Designing a nanobody against a 2Fe-2S ferredoxin-type protein

How can one binder cover greasy side chains, satisfy exposed backbone groups and accommodate several glutamates at once? That is the problem posed by this site on a 2Fe-2S ferredoxin-type domain-containing protein from Planctomycetia. All structures here are computer predictions, and the effects on binding are judged from them rather than measured.

Target sequence: MKRVELQPVGTLMEVSTGTRLLDGLLSMKFELDTACGGKGLCATCHVRVHQGGDELTPRTPREERTLRLLDGADGSSRLACQCHVLGEGIVVELPEGVFVQSADALVQLIGHKADYDYLHPITGKTLIGKGKIITRTLMNLFVTLSEELRKLRDEG

Starting nanobody: EVQLVESGGGLVQPGGSLRLSCAASDYGEVINGSGWYRQAPGKGREFVAAINVNGHTNYADSVKGRFTISRDNSKNTVYLQMNSLRAEDTAVYYCAALRGGRRRQKYWGQGTQVTVSS

Here is the predicted structure of the unmutated complex.
Amino acid sequence: MKRVELQPVGTLMEVSTGTRLLDGLLSMKFELDTACGGKGLCATCHVRVHQGGDELTPRTPREERTLRLLDGADGSSRLACQCHVLGEGIVVELPEGVFVQSADALVQLIGHKADYDYLHPITGKTLIGKGKIITRTLMNLFVTLSEELRKLRDEG
Amino acid sequence: EVQLVESGGGLVQPGGSLRLSCAASDYGEVINGSGWYRQAPGKGREFVAAINVNGHTNYADSVKGRFTISRDNSKNTVYLQMNSLRAEDTAVYYCAALRGGRRRQKYWGQGTQVTVSS
């Protein structure tokens, strides 16, 4: 078994060598709802690797392309669906926020402060920042979301 | 929204014991991991202990054998039993919790003071 530390809390996730990082997270009851279905095309499984990056399989070409397009990705970034655990000493952190899968979920919140950063599931951009009033005008950010997600799921 | 409330801090002599509690106020949310950090004056926040959803624990080397983290899922409460306390354990202790999934959130409590002094 290999141990992966999940920050910032410092919990350990134990997985067999070669386990896909996404599958390890799912075994810990993280209910990750990947927009692309684990194909390496979206932001929803984006993690930051603070230590032990050499103990994960290298970035795939698909992963590299997607990471270059994600808002806020850097050299520590990985897509959990595209990497496998090979060794010890790996420390990872999931970015905070809520990935918006439909505009309908937000309509009931118009007029209220956002309790979370609301993120675009494909690009990872913060579309509505925590503490901001959710307005009807902000719904314009999501007009094409369903079509974007449908196209994404059809790729690959 | 989960709010974390710490309790159980106080003043204790070296060699003494304290039990810290961290209660989560929003019962309906799944917590994937819980832990304790501490911060002494003039120092950075330091990892102490963590417990995951499956009950597996992780401890900083400086507290192994003296501190025990545990969780009561029926009460949404995480405990830190601190035995054989030393002056260097003096700090503000912060509870932390992680929720993962569609809503990915990290929560921190307000902190509780632990002072170990003769």

Numbering runs sequentially along each chain, without an antibody scheme. Replaced residues always belong to the binder, and the residues they touch to the target. Each variant is built on, and compared with, the best design so far.

Q: Gly33 in CDR1 grazes Val9 and Thr11, and Thr57 in CDR2 grazes Leu12. How does Gly33Trp + Thr57Asn alter the interaction?

A: It is predicted to be greatly diminished, with no reliable bound arrangement. Tryptophan may be too bulky for the space glycine occupies, though the two replacements cannot be separated.

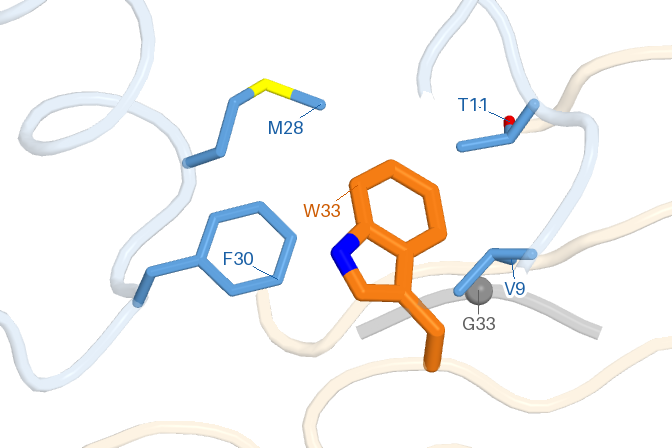
Gly33Trp beside the target's Val9, Thr11, Met28 and Phe30, with the old side chain gray, the new one orange and target residues blue. Here and below, any dashes link polar atoms that lie close in one sampled model; the text follows the consensus of the predictions, so the two can differ.

Q: Ser34 lightly touches Val9 and Thr11. Lys106 in CDR3 packs against Pro8, Glu93 and Glu96, forms a salt bridge with Glu93 and hydrogen-bonds to Leu94's backbone. Should I worry about Ser34Met + Lys106Thr?

A: No, predicted binding improves, and both are carried forward. Met34 remains a glancing contact, while Thr106 keeps Pro8, gives up the salt bridge and makes a backbone hydrogen bond to Glu96. The contacts do not clearly explain the gain.

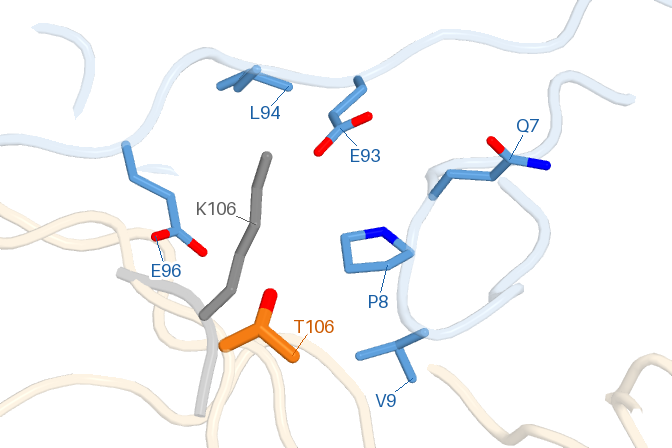
Lys106Thr near the target's Pro8, Glu93, Leu94 and Glu96.

Q: Arg102 in CDR3 now forms salt bridges with Glu31 and Asp33, and Thr106 contacts Pro8 and Glu96. Is Arg102Lys + Thr106Asp an upgrade or a downgrade?

A: A large predicted downgrade, with no credible complex. Aspartate may be repelled by the nearby glutamates, or lysine may fail to reproduce arginine's forked hydrogen bonding.

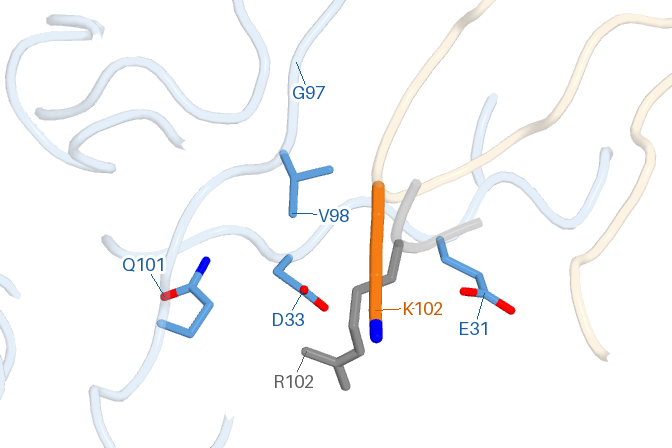
Arg102Lys near the target's Glu31, Asp33, Val98 and Gln101.

Q: Val53 in CDR2 rests against Met28 and Lys29. Is binding lost with Val53Ile?

A: No, it is predicted to be preserved. Isoleucine meets the same two residues, so its extra carbon apparently adds little. Valine stays.

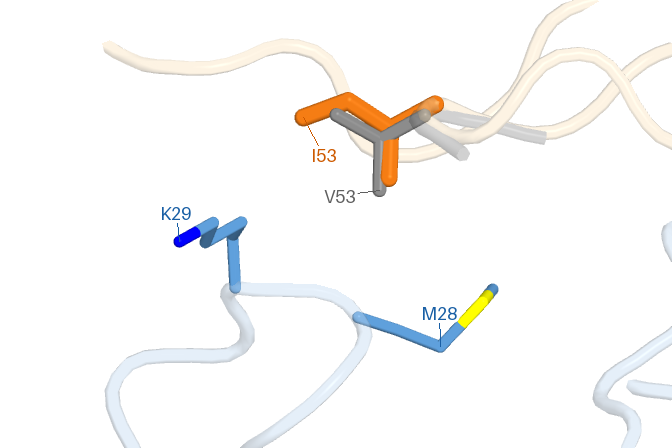
Val53Ile beside the target's Met28 and Lys29.

Q: Val30 in CDR1 brushes Lys29, and Ala96 in CDR3 brushes Val9. Would Val30Ile + Ala96Tyr hurt the binder's grip?

A: Yes, the modelled grip weakens sharply, and no dependable pose emerges. Crowding by tyrosine near the target's Val9 is plausible, but the milder isoleucine replacement could contribute.

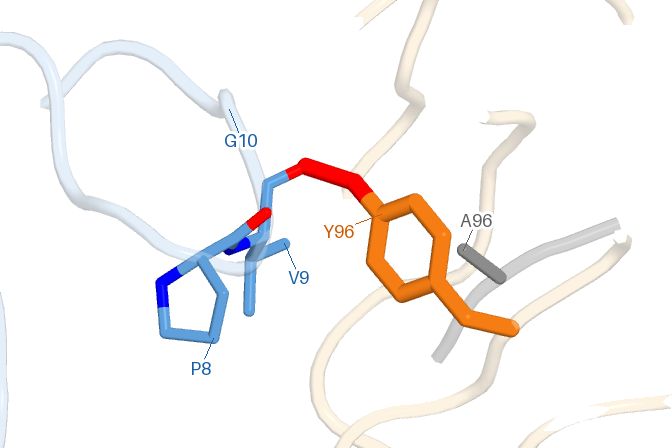
Ala96Tyr near the target's Pro8, Val9 and Gly10.

Q: Gly33 still just reaches Val9 and Thr11. How does Gly33Thr alone alter the interaction?

A: The predicted interaction is severely diminished, leaving no convincing complex. This isolates position 33, which seems to need either very little bulk or glycine's backbone freedom.

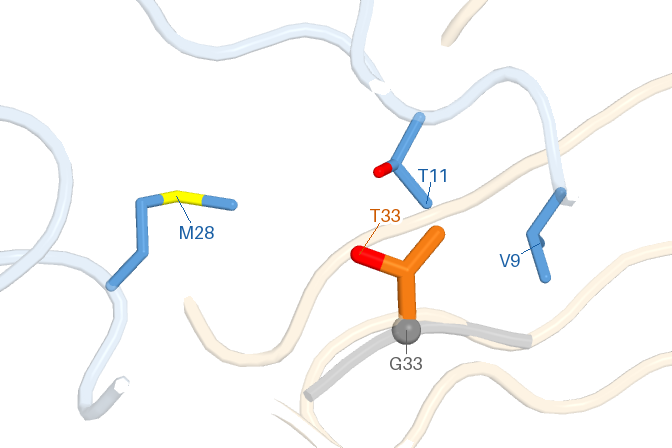
Gly33Thr laid onto the earlier design's pose, with the target's Val9, Thr11 and Met28.

Q: In CDR3, Leu98 packs against Val9 and Phe30. Arg104 contacts Leu32, Leu94 and Phe99 and hydrogen-bonds to the backbones of Thr44 and Gly97. Might Leu98Asn + Arg104Ile wreck binding?

A: No, predicted binding hardly changes, and neither is kept. Asn98 retains leucine's partners, Ile104 lies against Phe30 and Leu32, and the binder's Gly101 gains a backbone hydrogen bond with the target's Glu31. These may offset arginine's lost bonds.

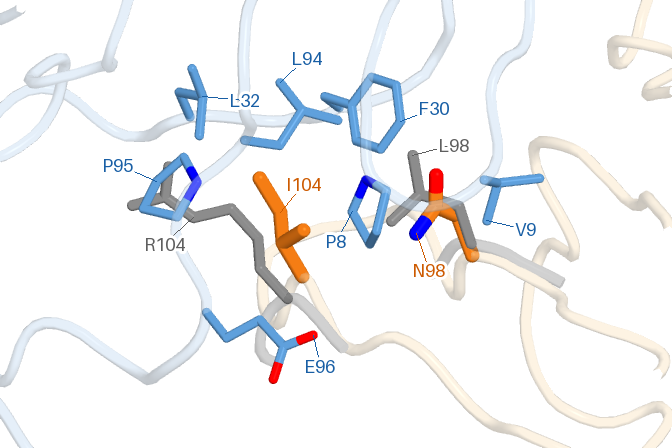
Leu98Asn + Arg104Ile near the target's Val9, Phe30, Leu32 and Leu94.

Q: Asn58 in CDR2 hydrogen-bonds to Gly10's backbone and touches Leu12. Gly100 in CDR3 pairs backbone to backbone with Glu31. Is Asn58Ile + Gly100Lys an upgrade or a downgrade?

A: A steep downgrade in the model, which finds no trustworthy pose. Isoleucine cannot make asparagine's side-chain hydrogen bond, and lysine brings charge close to the target's Phe30. Either could be responsible.

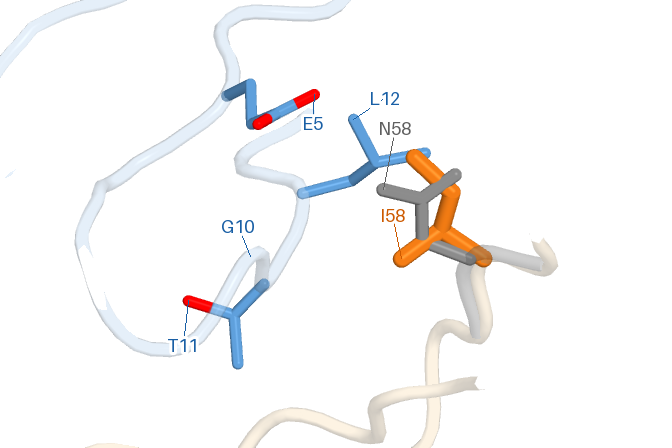
Asn58Ile laid onto the earlier design's pose, with the target's Glu5, Gly10, Thr11 and Leu12.

Q: Gly100 bonds to Glu31's backbone, while Arg104 contacts Leu32, Thr44, Leu94, Gly97 and Phe99. Is binding lost with Gly100Arg + Arg104His?

A: Yes, predicted binding falls steeply, without a reliable complex. This is another setback involving positive charge at position 100, although histidine may share the blame.

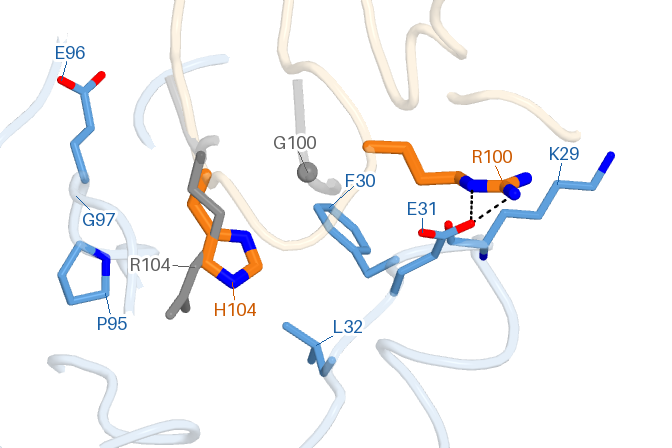
Gly100Arg + Arg104His near the target's Phe30, Glu31, Leu32 and Gly97.

Q: Asn32 in CDR1 bonds to Met28's backbone and touches Phe30. Asn52 in CDR2 bonds to Leu12's backbone and touches Thr11 and Met28. Would Asn32Tyr + Asn52Ser hurt the grip?

A: Yes, it is expected to weaken. Tyr32 bonds to Lys29's backbone and packs against Lys29 and Phe30, but Ser52 keeps only Thr11. The binder's Val53 and Gly100 also lose contacts, suggesting a disturbed fit across the loops.

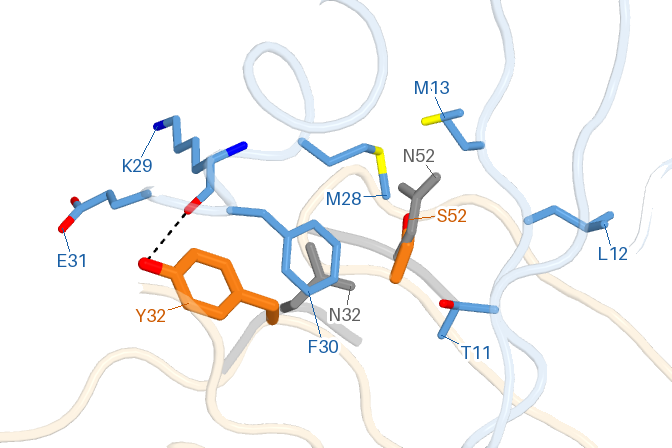
Asn32Tyr + Asn52Ser near the target's Thr11, Leu12, Met28, Lys29 and Phe30.

Q: Gly100 offers only its backbone bond with Glu31. How does Gly100Leu alter the interaction?

A: The predicted interaction is enhanced, and leucine is kept. It trades that bond for packing against Phe30 and Leu94, while the binder's Leu98 lets go of Phe30. There is evidently room here, and a hydrophobic side chain probably suits these greasy neighbours better than a charged one.

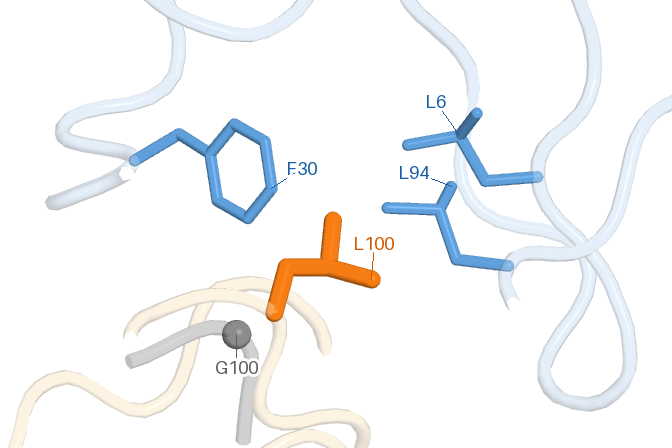
Gly100Leu beside the target's Leu6, Phe30 and Leu94.

Q: His56 in CDR2 touches Glu14, and Gly101 in CDR3 skims Phe30 and Glu31. Should His56Leu + Gly101Lys worry me?

A: No, computed binding improves, and both carry forward. Leu56 spreads along Leu12, Met13 and Glu14, and Lys101 lies against Glu31. The binder's Asn58 gains a hydrogen bond to Glu5, and its Leu100 leaves Leu94 but restores the Glu31 backbone bond. Broader packing may help, though neither replacement can claim sole credit.

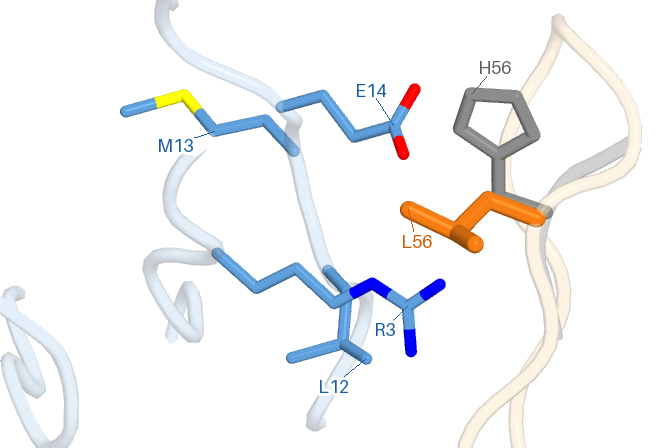
His56Leu near the target's Arg3, Leu12, Met13 and Glu14.

Q: Leu100 contacts Phe30 and Glu31's backbone. Arg102 now pairs with the backbones of Glu31 and Phe99 and touches Val98 and Gln101. Is Leu100Gln + Arg102Leu an upgrade or a downgrade?

A: A major predicted downgrade. Gln100 keeps only Phe30, and Leu102 only Val98. Both lose their backbone bonds, which suggests that CDR3 slips out of alignment.

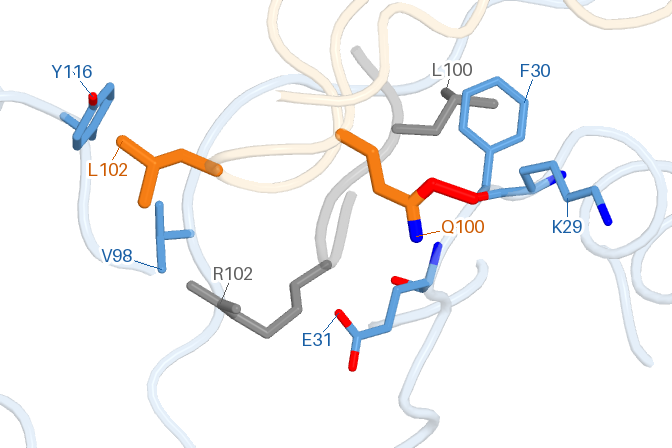
Leu100Gln + Arg102Leu, with the old binder laid onto the new pose, near the target's Phe30, Glu31 and Val98.

Q: Lys101 lies against Glu31. Is binding lost with Lys101Arg?

A: Yes, it is predicted to decline sharply, even though arginine adds a salt bridge with Glu31. The binder's Arg102 loses Gln101, and its Gln105 loses a bond to Gly97's backbone. The bridge may come at the expense of the loop's fit, though these small changes scarcely explain so large a drop.

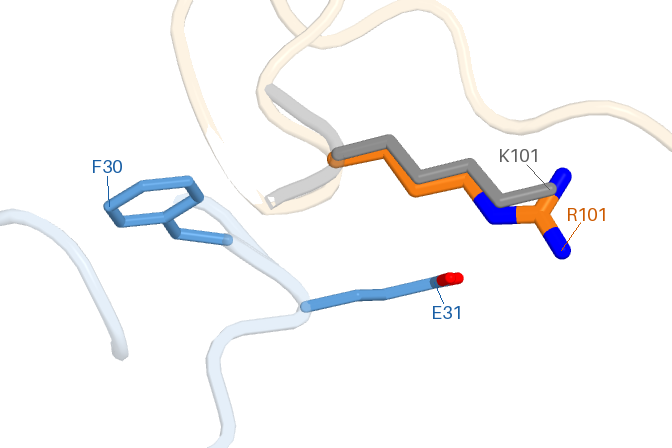
Lys101Arg beside the target's Phe30 and Glu31.

Q: Gly33 grazes Thr11, and Thr57 grazes Leu12. Would Gly33Ser + Thr57Asp hurt the grip?

A: Yes, the predicted grip weakens. Ser33 packs against Val9 and Thr11 and hydrogen-bonds to Thr11, while Asp57 stays marginal. However, the binder's Asn58 loses Glu5 and its Ala96 loses Val9. Even serine may crowd position 33, although aspartate's effect is not isolated.

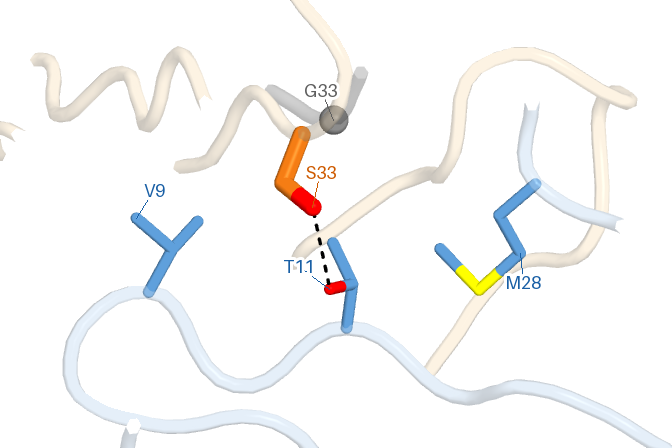
Gly33Ser near the target's Val9, Thr11 and Met28.

Q: Arg103 in CDR3 bonds to Pro95's backbone and packs against Pro95, Glu96, Gly97, Phe99 and Leu119. How does Arg103Gly alter the interaction?

A: It is enhanced in the prediction, and glycine is kept. Gly103 makes only faint contacts, but the binder's Arg104 gains a backbone bond with Pro95, and its Arg99 and Tyr107 hydrogen-bond to the target's Tyr116. Removing the side chain probably lets its neighbours settle.

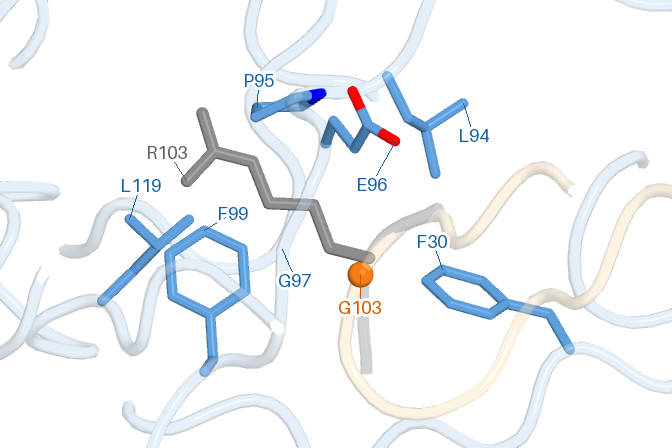
Arg103Gly near the target's Pro95, Glu96, Gly97, Phe99 and Leu119.

The best design overall carries Ser34Met + His56Leu + Gly100Leu + Gly101Lys + Arg103Gly + Lys106Thr. It is predicted to bind far better than the start, with a confidently modelled interface.

Final nanobody: EVQLVESGGGLVQPGGSLRLSCAASDYGEVINGMGWYRQAPGKGREFVAAINVNGLTNYADSVKGRFTISRDNSKNTVYLQMNSLRAEDTAVYYCAALRLKRGRQTYWGQGTQVTVSS

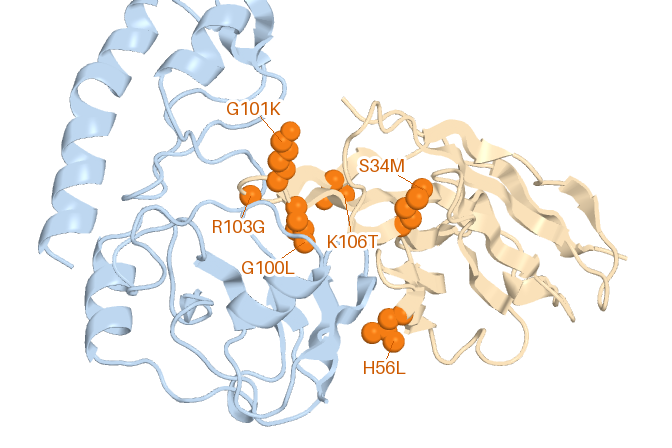
The whole final complex, with the target pale blue, the binder pale orange and side chains that differ from the start as orange spheres.

Q: What does this target want from a binder?

A: The predictions favor hydrophobic packing supported by hydrogen bonds to the target's backbone. The binder's Leu100 covers Phe30, Leu56 lies along Leu12 to Glu14, and valine or isoleucine at 53 meets Met28 and Lys29. Its compact, polar Asn32, Asn52 and Asn58 bond to the backbone at Met28 and Lys29, Leu12, and Gly10 respectively, while framework Tyr37 bonds to Pro8.

In CDR3, they favor lysine at 101, glycine at 103 and arginine at 102, whose backbone pairs with the target's Glu31 and Phe99. The binder's Arg104 ends up forming salt bridges with Glu93 and Glu96, although an earlier variant tolerated isoleucine there.

They argue against enlarging the binder's Gly33 or putting arginine at 101. Less certainly, because these came in pairs, they disfavor bulk at 96, charged or polar side chains at 100, and aspartate at 106. An added salt bridge or hydrogen bond appears worthwhile only when the surrounding fit survives.